Substitutions in an antibody Fv directed at a bacterial DUF4287 domain-containing protein

The target was a bacterial DUF4287 domain-containing protein with the sequence: MSFQAYLDNVETKTGQSAEQLKAAAIDKGLADGSGLAPGVKATAIVDWLKRDFDLGHGHAMSIVAYIKGKRS

The starting Fv, numbered sequentially along each chain, was: VH: QITLKESGPTLVKPTQTLTLTCSFSGFSLTNDYMSVGWIRQPPGKALEWLALIYASNNSAHTTSLKTRLTISKDTSKNQVVLTMTNMDPVDTATYYCARGAMLGESMDHTFDIWGQGTTVTVSS VL: ELVLTQPPSVSAAPGQKVTISCSGSSSKMRLLYVSWYQQLPGTAPKLLIYDNNKRSSGIPDRFSGSKSGTSATLGITGLQTGDEADYYCGTVEPELDIHVFGGGTELTVL

In silico complex, binder last:
């Protein structure tokens, strides 16, 4: 499934936009606005999104990519 | 060189539990861009995906067999283990393990390197 | 539940072109990426095409893929007797990361 389709599904499932989830990741020290926080691996963000938002792997990885700067 | 090899029993009896091990080399399950999956093929029939495990603790299973399947990994040994309970003669197949990888623009894993397969017969 | 439907068999002469279709049972297919696998007799499957139209490493350009709407197509030109194989399309249904294969197409080169 495409990147944009995953982001649309994330918003439908969670009520959160990708930008809101990026902001939440920053608040948890998982990201710093320019990407993943120093020493943070994608697995940490995937596990957080699964635990707190019930997102599957592809949906969680779309948010990781968004945090890293992917928009299309 | 990336390789995967399946190992386990070639004959099991109905109701027994099948345990298969995928031993791989040339890559490690250290990031979520990689995964290992299991696919089976009954004699003369189509491929059927069974399960997949990521570097994280995430896994996925085919819906029809979810209650019978467990997939686990030992990252330090480069091994993935599939367990399938309550075997039946209809489960007779060649079982493949394969590396899944995010190769392109999709977030999907595609099975780019396959093991040779191991044939499992379920018979009394 | 998404089902991928392929013709059971196709055939063509050496040097000719063949296409193999893969039709999705759901409109969701429009948003999904399709892969293609070759299985030579007695061997494991081999990835040919990913992301609808991208060739895997080492795959010659006479193998091509395309997708339109809910249908994907594998094209093979310059057919060789070594192309006799079963061909499978595959995709991922995203809600639970469910991988799906088509029923397979047997290619005979006559």
């Amino acid at each position: 499934m495409s990147f944009q389709a995953y982001l649309d599904n994330v918003e439908t499932k969670t009520g959160q936009s990708a930008e809101q989830l990026k902001a939440a990741a920053i608040d948890k020290g998982l990201a710093d606005g320019s990407g993943l926080a120093p020493g943070v691996k994608a697995t940490a963000i995937v596990d957080w999104l699964k635990r707190d938002f019930d997102l599957g792997h592809g949906h969680a990885m779309s948010i990781v990519a968004y945090i890293k700067g992917k928009r299309s | 060189q990336i390789t995967l090899k399946e190992s386990g029993p070639t004959l099991v009896k109905p109701t027994q539990t099948l345990t298969l091990t995928c031993s791989f080399s040339g890559f490690s399950l250290t990031n979520d861009y990689m995964s290992v999956g299991w696919i089976r093929q009954p004699p003369g029939k189509a491929l059927e995906w069974l399960a997949l495990i990521y570097a994280s603790n995430n896994s996925a299973h085919t819906t029809s067999l979810k209650t019978r399947l467990t997939i686990s990994k030992d990252t330090s040994k480069n091994q993935v283990v599939l367990t399938m309970t309550n075997m039946d003669p209809v489960d007779t197949a060649t079982y493949y393990c394969a590396r899944g990888a995010m190769l392109g623009e999709s977030m999907d894993h595609t099975f780019d390197i396959w093991g040779q397969g191991t044939t499992v017969t379920v018979s009394s | 539940e998404l089902v991928l439907t392929q013709p059971p068999s196709v055939s063509a002469a050496p040097g000719q072109k063949v296409t193999i279709s893969c039709s999705g049972s759901s409109s969701k297919m429009r948003l999904l990426y399709v892969s293609w696998y070759q299985q030579l007799p007695g061997t494991a499957p081999k990835l040919l095409i990913y992301d609808n139209n991208k060739r895997s490493s080492g795959i010659p350009d006479r193998f091509s893929g395309s997708k339109s709407g809910t249908s994907a197509t594998l094209g093979i030109t310059g057919l060789q007797t070594g192309d006799e194989a079963d061909y499978y399309c595959g995709t991922v249904e995203p809600e639970l990361d469910i991988h799906v294969f088509g029923g397979g197409t047997e290619l005979t080169v006559l």

All structures and outcomes below came from computed predictions of the interface, not from measurements.

Step 1 tested heavy Asp32Ser in CDR-H1. The aspartate lay against target His57 and Met61, and its backbone hydrogen-bonded to that histidine. Binding was expected to be weaker than for the starting design, which remained the current lead. The variant could not be placed reliably, but serine may have lacked the charge or reach this site needed.

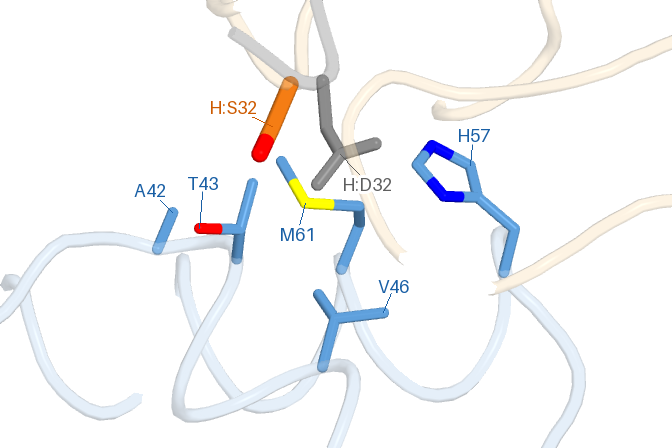
Heavy Asp32Ser near target Thr43, His57 and Met61, with the old side chain in gray, the new one in orange and target residues in blue. Each close-up shows one of several predicted models, with close polar atoms joined by dashes; a bond that most other predictions lack is treated as absent in the text.

Step 2 combined heavy Tyr54Glu in CDR-H2 with light Leu32Ile in CDR-L1. The tyrosine had rested on target His57 and the leucine on target Met1. The binder bearing both was predicted to underperform the current lead. Its binding geometry was uncertain, and neither substitution could be assigned the loss on its own.

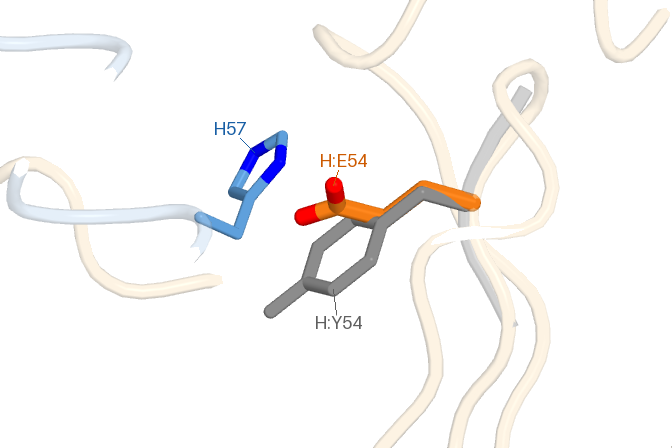
Heavy Tyr54Glu beside target His57, with the variant laid onto the earlier design's pose.

Step 3 evaluated light Tyr33His in CDR-L1, where the tyrosine touched target Met1 and Ser2. The predicted effect on binding was neutral, and the lead was kept. Histidine preserved both contacts, while light Glu95 gained a salt bridge to target Lys13. Either ring appeared able to cover this end of the target chain.

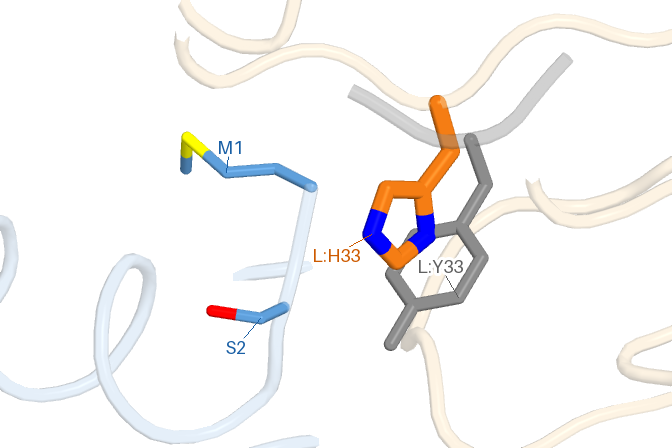
Light Tyr33His with target Met1 and Ser2.

Step 4 introduced heavy Tyr54Thr, replacing the ring that met target His57. The substitution made predicted binding far weaker than the current lead's. No dependable structure emerged, although a short, branched side chain would plausibly offer the histidine much less surface than an aromatic ring.

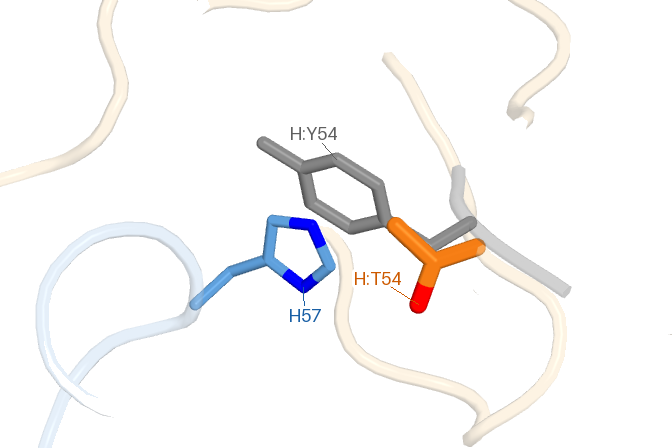
Heavy Tyr54Thr beside target His57.

Step 5 tested heavy Asp32His at the position adjoining target His57 and Met61. For this variant, the computed strength of binding shrank greatly relative to the current lead. Its contacts could not be established. The bulk of the imidazole, the loss of negative charge, or both may have been responsible.

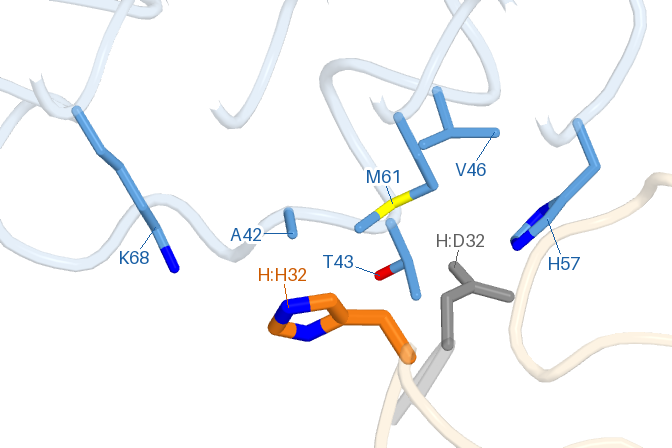
Heavy Asp32His among target Thr43, His57, Met61 and Lys68.

Step 6 introduced heavy Met107Phe in CDR-H3, where methionine lay against target Tyr6, Gly58, Met61 and Ser62. Binding was expected to be far stronger than the current lead's, and the variant became the new lead. Phenylalanine retained those contacts and also reached target Phe3, Ala65 and Lys70. Its broad, rigid ring probably filled this largely nonpolar site between helices more completely, with the target's own aromatic rings as partners. This apparently outweighed the loss of a hydrogen bond from heavy Asp108 to the target Met1 backbone and of the contact between light Tyr33 and target Ser2.

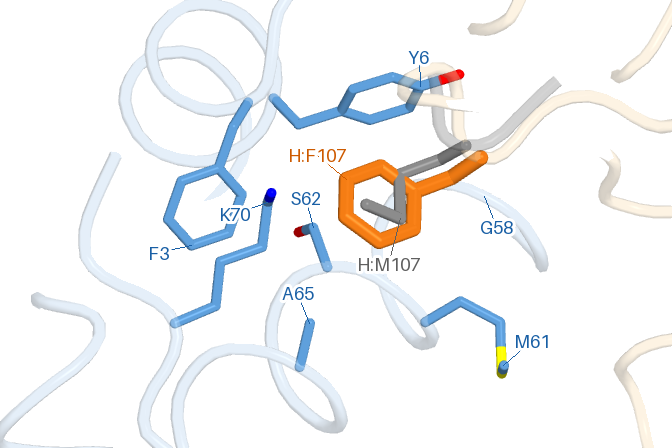
Heavy Met107Phe among target Phe3, Tyr6, Gly58, Met61, Ser62, Ala65 and Lys70.

Step 7 repeated heavy Tyr54Thr with heavy Phe107 in place and the tyrosine still resting on target His57. The binder bearing it was predicted to underperform the current lead by a wide margin. Threonine also touched the histidine, so the contacts alone did not explain the result. The extent of packing offered by a flat ring probably mattered more than mere proximity.

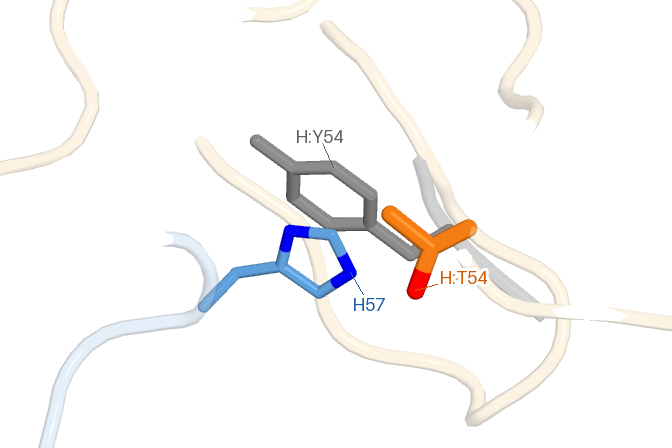
Heavy Tyr54Thr next to target His57.

Step 8 re-evaluated heavy Asp32His. In the current lead, the aspartate hydrogen-bonded to target His57 and to the backbone and side chain of target Thr43, and it also touched target Met61. The predicted effect was strongly unfavorable. Again the complex could not be modelled with confidence, but histidine seemed unlikely to reproduce the bonds accepted by a compact carboxylate.

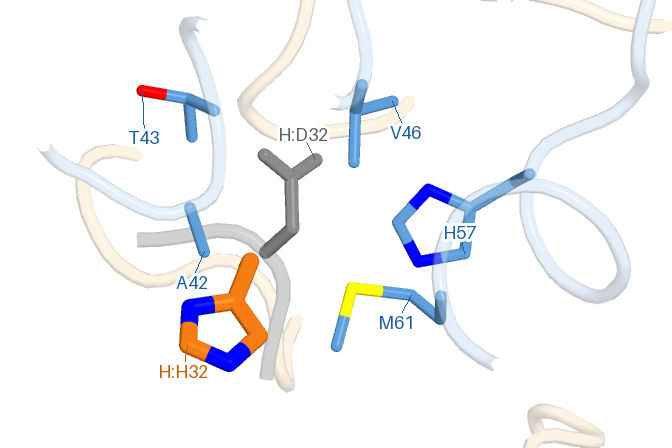
Heavy Asp32His with target Ala42, Thr43, Val46, His57 and Met61.

Step 9 tested heavy Tyr33Ala in CDR-H1, where the tyrosine leaned on target Met61. The substitution made modelled binding far weaker than the current lead's. Alanine kept no lasting contact with the target, suggesting that a methyl group could not replace the packing of an aromatic ring against methionine.

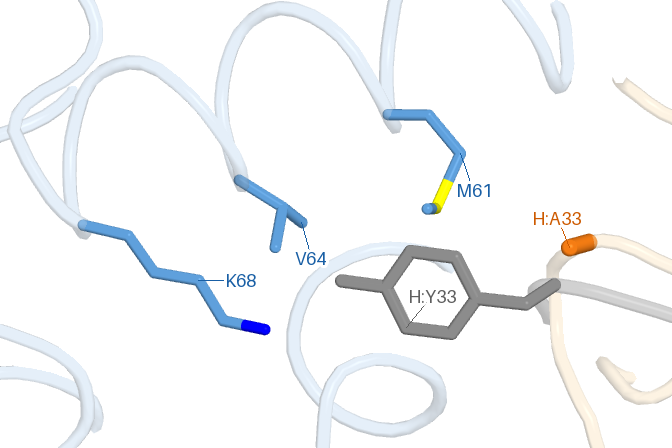
Heavy Tyr33Ala near target Met61, Val64 and Lys68.

Step 10 paired heavy Tyr33Ala with light Tyr33Phe. These tyrosines had contacted target Met61 and Met1, respectively. The predicted strength of binding fell far below that of the current lead. The light-chain phenylalanine still met target Met1, but the alanine had no stable partner, and heavy Asn58 lost its hydrogen bond to target Lys50. Given step 9, the heavy-chain substitution was probably sufficient to explain the decline.

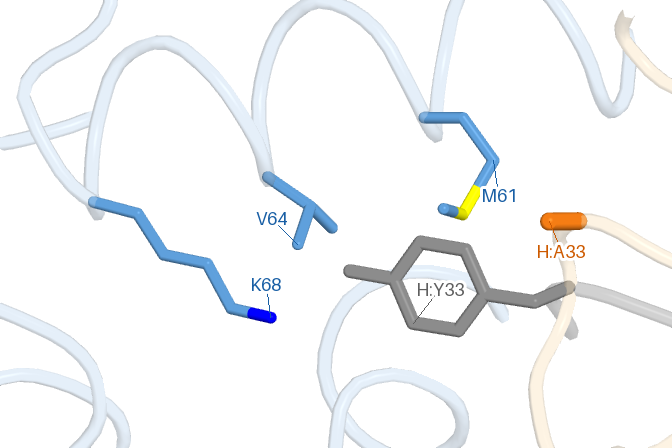
Heavy Tyr33Ala in the paired variant, with target Met61, Val64 and Lys68.

Step 11 combined heavy Asp32Glu with light Glu95Asp in CDR-L3. The heavy-chain aspartate had bonded to target Thr43 and His57 and touched Met61, whereas the light-chain glutamate only grazed target His59. Binding was expected to be stronger than the current lead's, and both substitutions were carried forward. Heavy Glu32 gave up those hydrogen bonds and settled against target Ala42 and Met61. Light Asp95 formed a salt bridge with target Lys13, and heavy Asn57 gained a hydrogen bond to target Asp47. Repositioning the acidic groups while keeping their charge may have improved the fit, but neither substitution was tested alone.

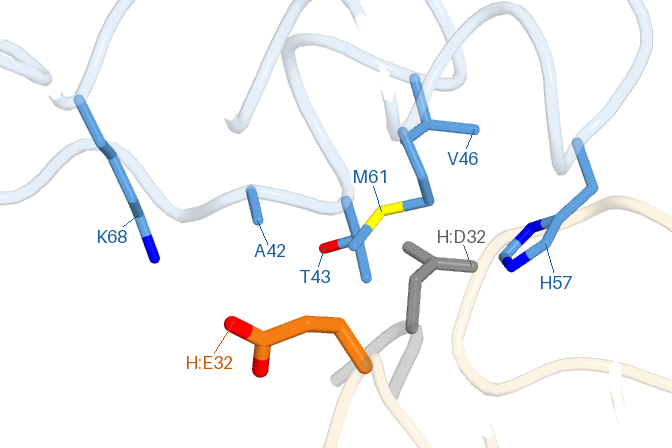
Heavy Asp32Glu among target Ala42, Thr43, His57, Met61 and Lys68.

Step 12 introduced heavy Asp108Arg in CDR-H3. In the current lead, this aspartate hydrogen-bonded to target Tyr6 and, once more, to the target Met1 backbone. The binder bearing arginine was predicted to underperform that lead. Arginine bonded to and lay against target Tyr6 but lost the bond to Met1. Light Leu31 gained a backbone-to-backbone hydrogen bond with target Met1, while light Leu32 lost touch with it. The reversed charge or added bulk may have been unwelcome near the target's amino terminus.

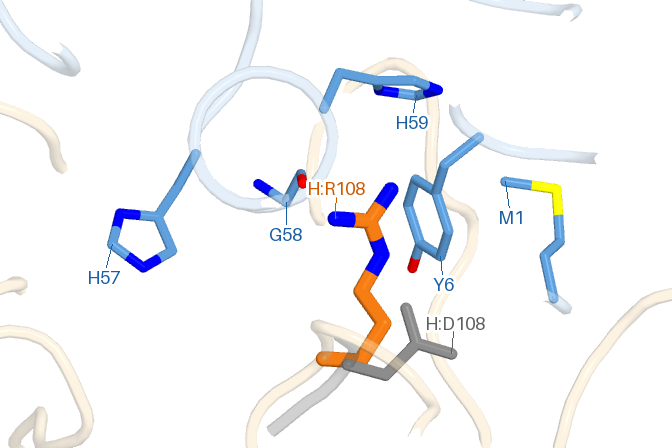
Heavy Asp108Arg with target Met1, Tyr6, His57, Gly58 and His59.

Step 13 evaluated heavy Phe107Leu, replacing the ring surrounded by target Phe3, Tyr6, Gly58, Met61, Ser62, Ala65 and Lys70. The computed effect was unfavorable relative to the current lead. Leucine reached only target Tyr6 and Ser62, which suggested that the site rewarded size and shape as well as hydrophobicity.

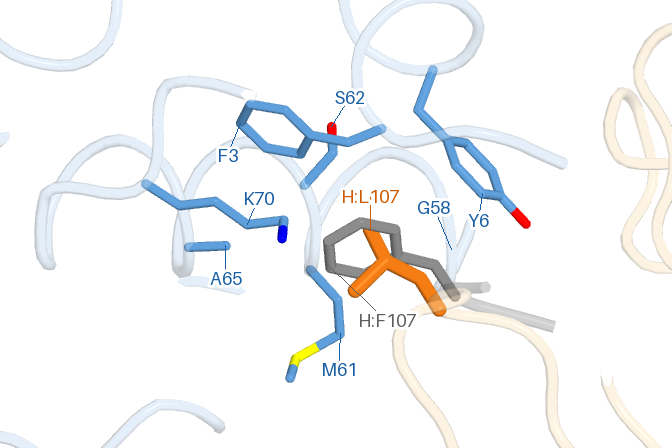
Heavy Phe107Leu among target Phe3, Tyr6, Gly58, Met61, Ser62, Ala65 and Lys70.

Step 14 tested heavy Asp108Glu at the residue bonded to target Tyr6 and the target Met1 backbone. The substitution made predicted binding far stronger than the current lead's and was carried forward. Glutamate gave up the bond to Met1 but kept the one to Tyr6 and packed against its ring. Heavy Ser106 and the backbone of heavy Phe107 gained hydrogen bonds to the same tyrosine, and light Leu31 formed a backbone-to-backbone bond with target Met1. Arginine had shared the direct Tyr6 contacts and the Leu31 bond, so those were unlikely to explain the gain by themselves. More probably, the extra methylene let the loop close around target Tyr6 while preserving the negative charge.

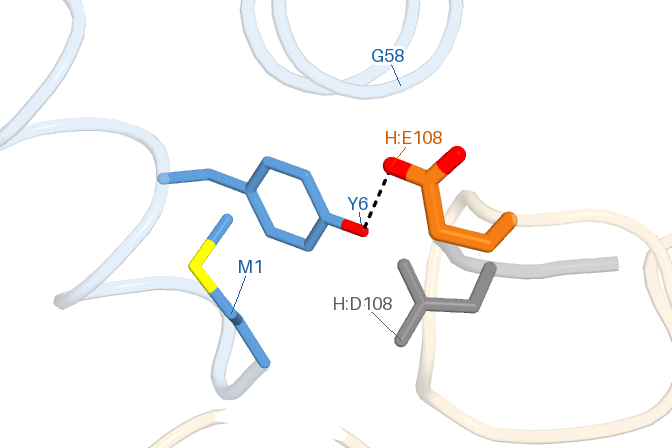
Heavy Asp108Glu with target Met1, Tyr6 and Gly58.

Step 15 introduced heavy Tyr54Phe, removing the hydroxyl from the ring beside target His57. The predicted strength of binding persisted at about the level of the current lead, which was retained. Phenylalanine maintained the histidine contact, although a salt bridge present in the lead between heavy Glu32 and target Lys68 was lost. Together with the threonine variants, this implied that the ring mattered more than its hydroxyl.

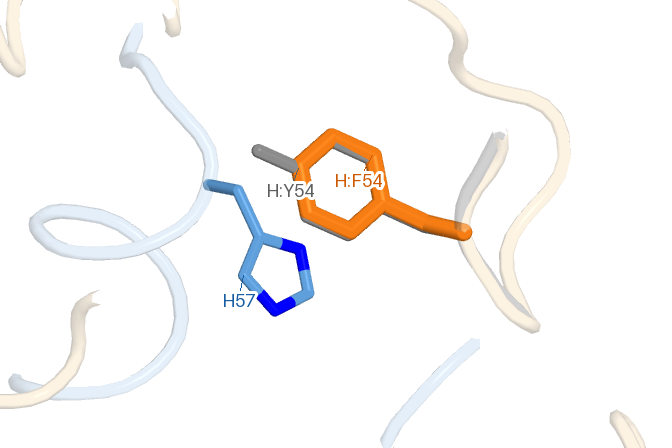
Heavy Tyr54Phe beside target His57.

Step 16 tested heavy Ser56Gly in CDR-H2, where serine sat against target Thr43 and Val46. Binding was expected to be on par with the current lead's, and the substitution was not adopted. Glycine only brushed target Thr43. Heavy Asn57 lost its packing and backbone hydrogen bond with target Asp47, and heavy His109 lost its bond to target His57. Meanwhile, heavy Asn58 bonded to target Asp47, and light Asp97 formed a salt bridge with target Lys50. These gains and losses may have roughly cancelled.

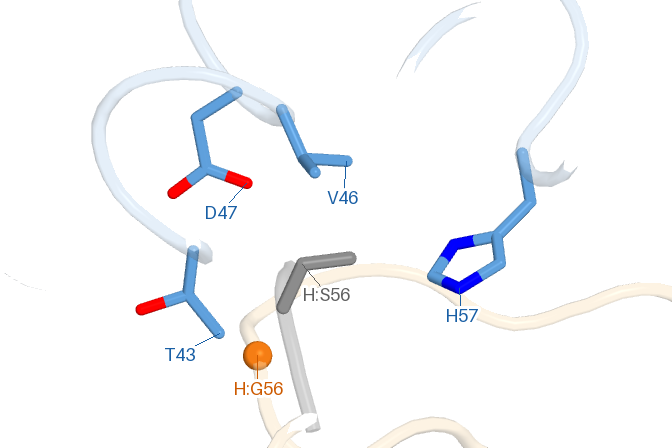
Heavy Ser56Gly near target Thr43, Val46, Asp47 and His57.

The best design overall was the step 14 variant, carrying heavy Asp32Glu, Met107Phe and Asp108Glu together with light Glu95Asp. Its interface was modelled with confidence, and it was predicted to bind far more strongly than the starting design. Its sequence was: VH: QITLKESGPTLVKPTQTLTLTCSFSGFSLTNEYMSVGWIRQPPGKALEWLALIYASNNSAHTTSLKTRLTISKDTSKNQVVLTMTNMDPVDTATYYCARGAMLGESFEHTFDIWGQGTTVTVSS VL: ELVLTQPPSVSAAPGQKVTISCSGSSSKMRLLYVSWYQQLPGTAPKLLIYDNNKRSSGIPDRFSGSKSGTSATLGITGLQTGDEADYYCGTVEPDLDIHVFGGGTELTVL

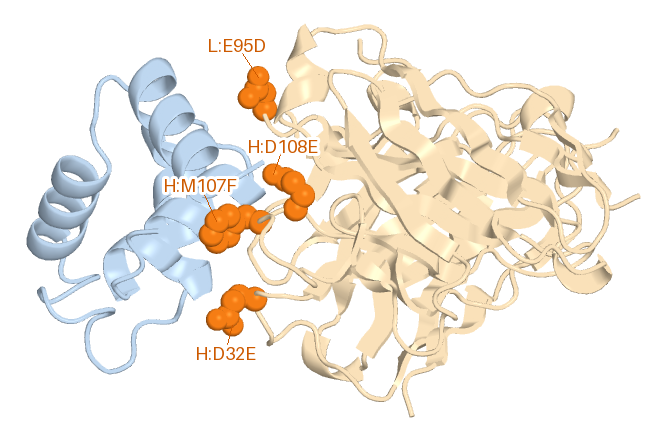
The final complex, with the target in pale blue, the binder in pale orange and side chains that differ from the start as orange spheres.

Taken together, the predictions favored an interface carried by heavy-chain aromatic rings. Heavy position 107 was best served by phenylalanine, which spanned the site lined by target Phe3, Tyr6, Met61 and Ala65. Heavy position 33 favored tyrosine against target Met61, and heavy position 54 accepted tyrosine or phenylalanine against target His57. Acidic side chains were favored around this core, most clearly glutamate at heavy 108 beside target Tyr6. Glutamate at heavy 32 and aspartate at light 95, which bridged to target Lys68 and Lys13 in the best design, were supported only as a pair. Light 33 tolerated histidine and heavy 56 tolerated glycine, without predicted gain. The predictions argued against replacing the rings at heavy 33 or 54 with small side chains, and against leucine at heavy 107, arginine at heavy 108, and serine or especially histidine at heavy 32.